The starting design was an 89-residue minibinder that sat with its third and fourth helices against a largely helical surface of its target, a PadR N-terminal domain-containing transcription regulator from Sporosarcina. All structures and binding outcomes here were computed predictions, not assay results.

The target sequence: MNIPSFQQAVGFSVGDALAMFLLRSILERENYSRALYEQFNLEFPGRSVSYEYVARTANYLEKDGFLSSQIEGRKKIFRVTGEGIKRLQEYEKVYAHRFSEVSTVIDRFYYFLTRNGLPAQGEVEPLHEDFRSFISKLLSVKDVVRFMALRLSLTRPSFYMAEVQDQLNSLFGWAPSNGYMYNVAREMEETNVLVGYWPDERRTVRILYKTEESEHFYGIVAASLTERVTQVRKYLHYVLRVVSDEEAM

The starting binder: MSKSGLTKDEIKKLKKLAKKAKKGDKKAKKELKKFIKKLLDRMVKNKNISPKHAKSIGWKALYALKDLDDEDNQYAKEKLDRAVDELMS

On the binder's third helix, Trp59 and Tyr63 covered a target patch formed by Thr191, Val193, Phe217 and Ile220, while Lys52, Lys55 and Ser56 gathered around the target's His216. Farther along, the binder's Asp67, Asp70, Glu78, Lys79 and Arg82 made salt bridges. Each variant was built from, and compared with, the best design so far, which we'll call the parent sequence.

The first variant had glutamate in place of Asp70 and arginine in place of Glu78. The takeaway: predicted binding deteriorated. In the binder's loop, Glu70 still touched the target's Lys142 but lost the salt bridge. On the fourth helix, Arg78 turned an attraction to the target's Arg228 into a meeting of positive charges. Either change could have been responsible.

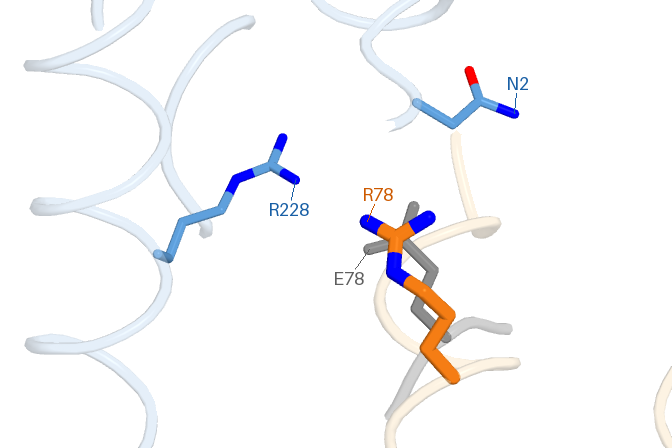
Arginine (orange) in place of Glu78 (gray), with target residues Asn2 and Arg228 (blue). Each close-up shows one of several predicted models, with close polar atoms joined by dashes; some don't hold up in repeat predictions, and the text doesn't count them.

Putting arginine in place of Lys55 was expected to make binding weaker. Both side chains formed a salt bridge with the target's Glu213 and rested against its His216, so the contacts did not explain the loss.

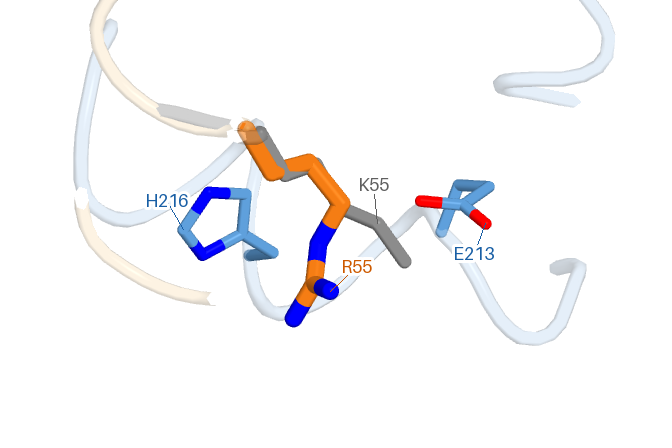
Arginine in place of Lys55, with target residues Glu213 and His216.

In the model, asparagine in place of Trp59 and glutamate in place of Tyr75 appeared to leave the binder far worse at binding. No reliable pose emerged. The tryptophan had covered the hydrophobic patch, while the tyrosine, on the fourth helix, had lain against the target's Ser140 and Arg228 and hydrogen-bonded to Ser224. Smaller polar groups probably could not replace both rings.

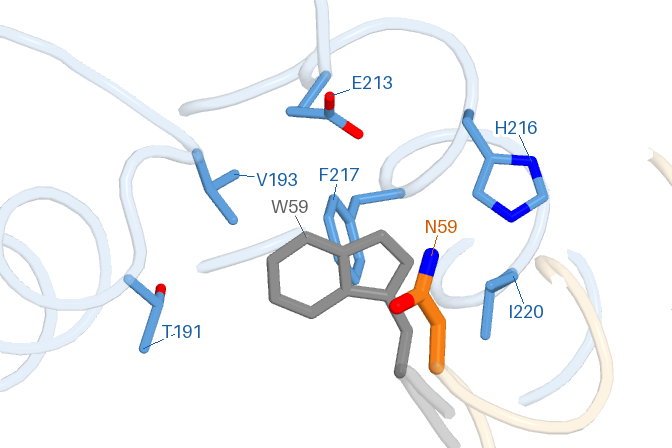
Asparagine in place of Trp59, with target residues including Val193, Phe217 and Ile220.

Tryptophan in place of Tyr63 was evaluated with serine in place of Gln74, and the computed call was unfavorable. The larger ring kept the target's Arg146 but traded Thr191 and Phe217 for Glu187 and Met188. Losing the tyrosine's hydrogen bond to Thr191 may have mattered. Binder position 74 only grazed the target's Ser5 either way.

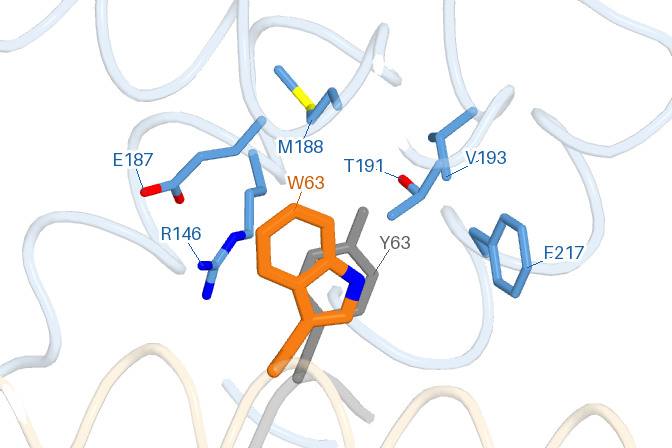
Tryptophan in place of Tyr63, with target residues including Arg146, Glu187, Met188 and Thr191.

The variant with arginine in place of Lys52, modelled with the target, seemed a stronger binder and became the parent sequence. Like lysine, arginine lay against the target's His216, and its flat guanidinium group may have suited that ring better. Nearby, the binder's Trp59 exchanged contact with the target's Thr191 for His216.

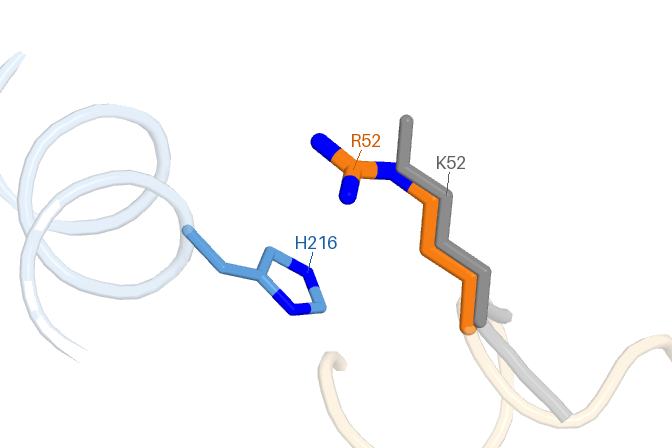
Arginine in place of Lys52, with the target's His216.

With glutamine in place of Arg52 and serine in place of Tyr75, the binder was expected to bind less tightly. Gln52 hardly reached the target's His216. Ser75 only brushed the target's Ser140 and Arg228, and the hydrogen bonding to Ser224 disappeared. Shorter side chains seemed to loosen both ends of the interface.

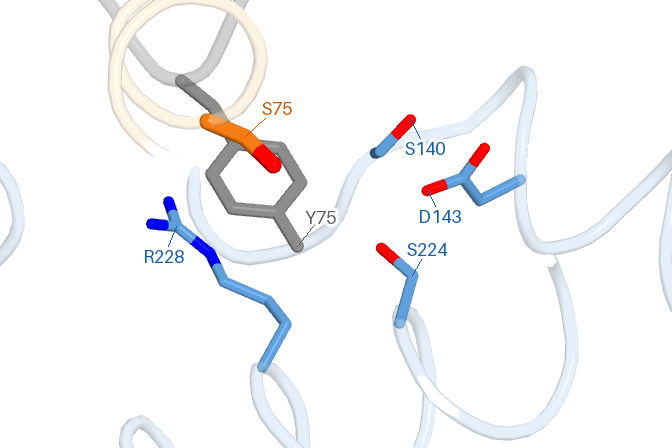
Serine in place of Tyr75, with target residues including Ser140, Ser224 and Arg228.

For histidine in place of Lys55 and glutamine in place of Glu78, the takeaway was that predicted binding deteriorated sharply. The binder could not be placed with confidence. The original residues had formed salt bridges with the target's Glu213 and Arg228, respectively, which largely neutral replacements would presumably have given up.

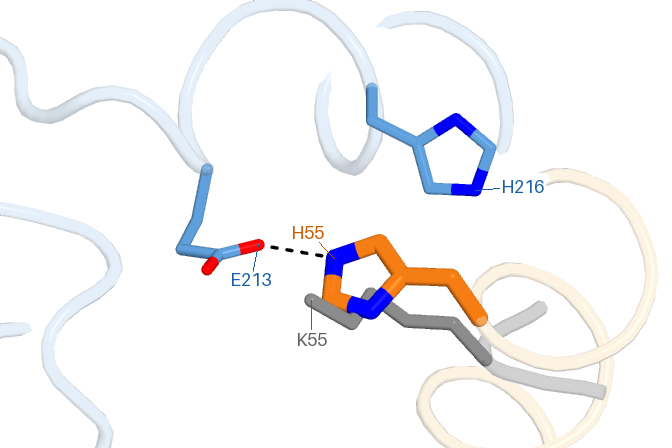
Histidine in place of Lys55, with target residues Glu213 and His216.

Putting threonine in place of Ser56 and phenylalanine in place of Trp59 was predicted to make binding tighter, and both substitutions entered the parent sequence. Ser56 had by then only skimmed the target's His216 and Ile220, whereas threonine hydrogen-bonded to the first and packed against the second. Phe59 kept the tryptophan's partners and added the target's Val193. The binder's Arg52 also gained a hydrogen bond to His216, and its Leu62 reached the target's Thr191. The helix apparently seated better, though neither substitution could take sole credit.

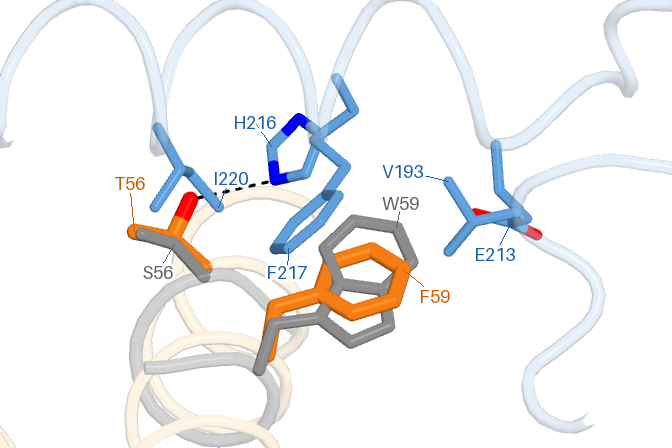
Phenylalanine in place of Trp59 and threonine in place of Ser56, with target residues including Val193, His216 and Ile220.

Glutamate in place of Phe59 and glutamine in place of Leu62 appeared, in the model, to leave a much poorer binder. There was no trustworthy pose to inspect. Phe59 had covered the hydrophobic patch, with Leu62 beside it on the target's Thr191. Burying charged and polar groups there would probably have been costly, since they must shed their water.

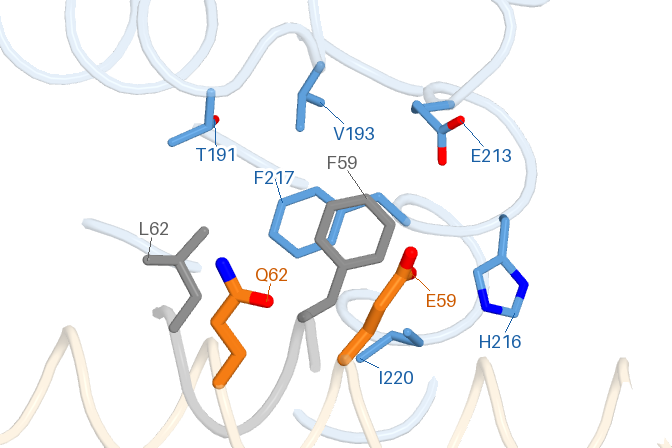
Glutamate in place of Phe59 and glutamine in place of Leu62, with target residues including Thr191, Val193 and Phe217.

Methionine in place of Arg52 was assessed alongside aspartate in place of Thr56, and the prediction was strongly unfavorable. Met52 still touched the target's His216 and Asp56 its Ile220, but both positions lost their hydrogen bonds to His216. A carboxylate against a nonpolar isoleucine may have added to the cost.

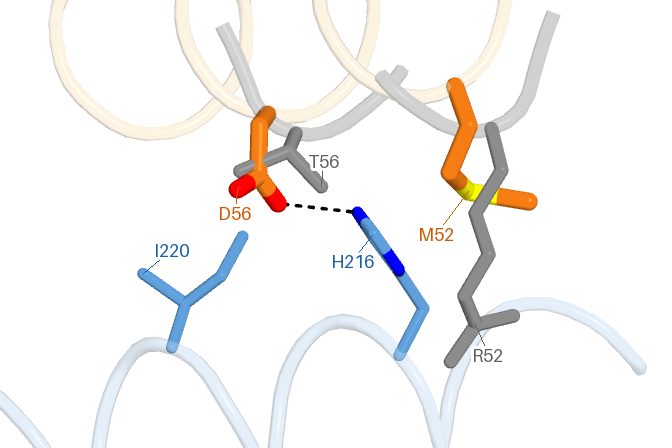
Aspartate in place of Thr56 and methionine in place of Arg52, with target residues His216 and Ile220.

The variant with valine in place of Lys55 and tyrosine in place of Arg82 seemed a far weaker binder when modelled. It adopted a different pose, with Val55 against the target's Ile220 and Val221 and Tyr82 lacking a consistent partner. The lost salt bridges, to the target's Glu213 and Glu227, may have helped hold the binder in register.

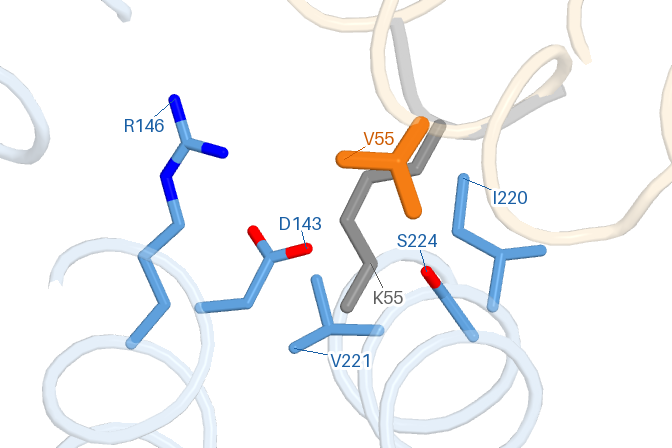
Valine in place of Lys55, with the old binder laid onto the new pose and target residues including Ile220 and Val221.

With valine in place of Arg52 and isoleucine in place of Thr56, the binder was expected to bind much less tightly. Val52 scarcely reached the target's His216, and Ile56 stayed against Ile220 but had no hydroxyl to offer. The hydrogen bonds to His216 vanished again, suggesting that nonpolar contact alone was not enough here.

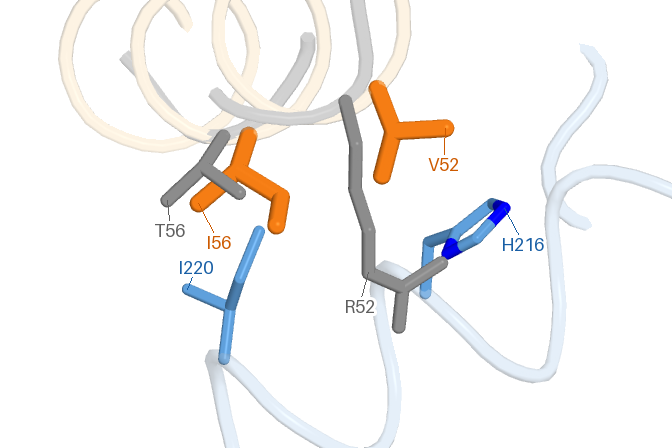
Isoleucine in place of Thr56 and valine in place of Arg52, with target residues His216 and Ile220.

The takeaway for alanine in place of Leu62 was that computed binding deteriorated. Leucine had rested on the target's Thr191, while alanine's methyl group made no lasting contact. Because this substitution came alone, it suggested that the leucine's reach was useful in itself.

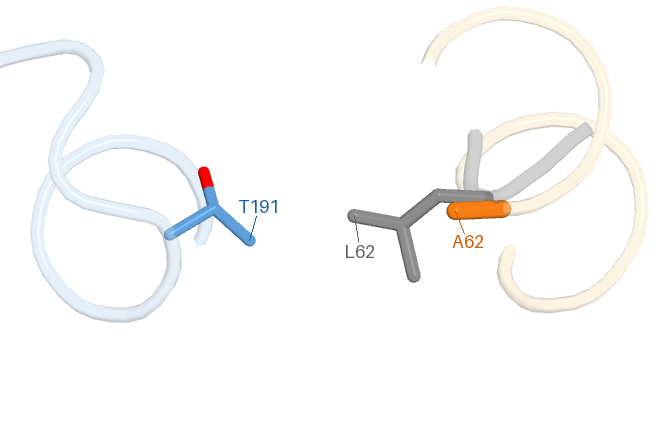
Alanine in place of Leu62, with the target's Thr191.

Putting glutamate in place of Arg52 and leucine in place of Asp70 was expected to make binding far weaker. The model settled on no dependable pose. Leucine could not have kept the salt bridge to the target's Lys142, and glutamate was probably a poor stand-in for the arginine that had packed against and hydrogen-bonded to its His216.

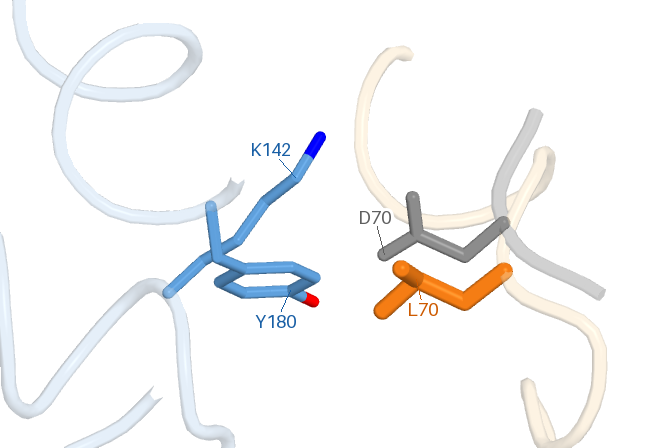
Leucine in place of Asp70, with target residues Lys142 and Tyr180.

In the model, isoleucine in place of Phe59 and glutamate in place of Asp67 appeared to leave the binder much worse at binding. Ile59 touched the target's Thr191 and Phe217 but gave up Val193, Glu213, His216 and Ile220. Glu67 kept the salt bridge to the target's Arg146 and hydrogen-bonded to Ser140, but lost the bridge to Lys142. The binder also lost Arg52's hydrogen bond, Lys55's salt bridge and Leu62's packing, suggesting a disturbance along the helix.

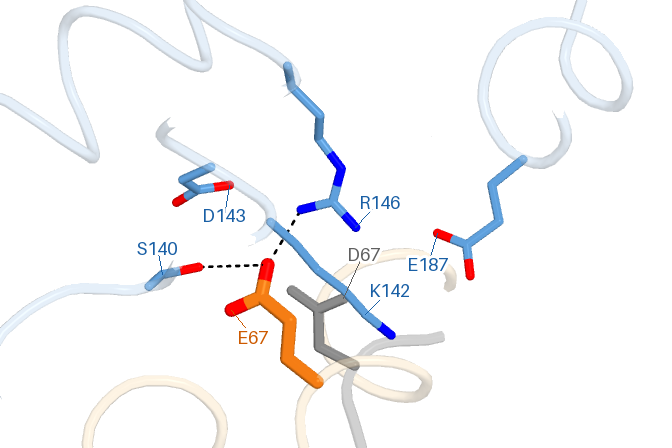
Glutamate in place of Asp67, with target residues including Ser140, Lys142 and Arg146.

Phenylalanine in place of Lys66 was evaluated with glutamate in place of Gln74, and the computed call was favorable, so both were kept. The lysine had touched the target's Glu187, while the ring covered both Glu187 and Thr191. The binder's Tyr63 gained contact with the target's Met188 and a hydrogen bond to the Glu187 backbone, although its Asp67 lost the bridge to Lys142. Glu74 just grazed the target's Ser5, where glutamine had lacked a regular partner. Broader packing was a plausible cause, but neither substitution was tested alone.

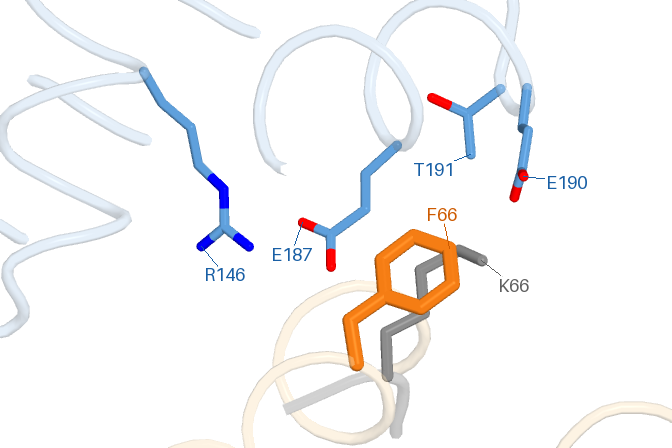
Phenylalanine in place of Lys66, with target residues including Glu187 and Thr191.

That variant was the best overall, with a confidently modelled interface and far better predicted binding than the start. It carried Arg52, Thr56, Phe59, Phe66 and Glu74.

The final binder: MSKSGLTKDEIKKLKKLAKKAKKGDKKAKKELKKFIKKLLDRMVKNKNISPRHAKTIGFKALYALFDLDDEDNEYAKEKLDRAVDELMS

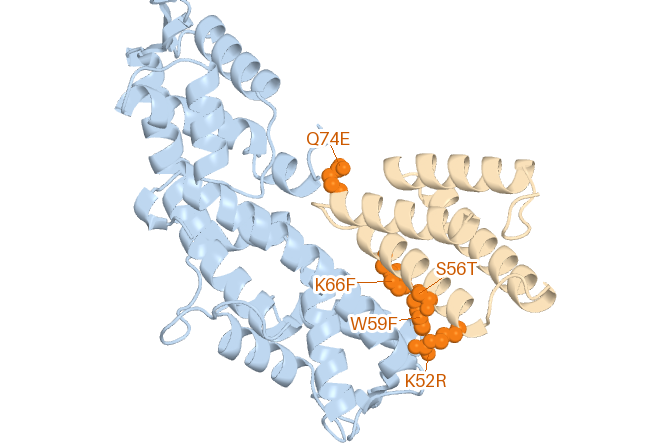
The final complex, with the target pale blue, the binder pale orange and side chains that differ from the start as orange spheres.

So what did this target want? The predictions favored an aromatic and hydrophobic face on the binder's third helix: Phe59 on the target's Val193, Phe217 and Ile220, with Leu62, Phe66 and a hydrogen-bonding Tyr63 around its Thr191. Beside the target's His216, they favored arginine at binder position 52 and threonine at 56, which could both pack and hydrogen-bond. On the fourth helix, they favored keeping Tyr75 against the target's Ser224 and Arg228.

Around that core, the favored design matched charges, pairing the binder's Lys55, Asp67, Asp70, Glu78 and Arg82 with the target's Glu213, Arg146, Lys142, Arg228 and Glu227, respectively. The predictions went against variants that removed those charges, lost the ring at binder position 59 or 75, or shortened position 52 or 62, although most of that evidence came from paired substitutions. Even a conservative change, arginine in place of Lys55, was predicted to weaken binding.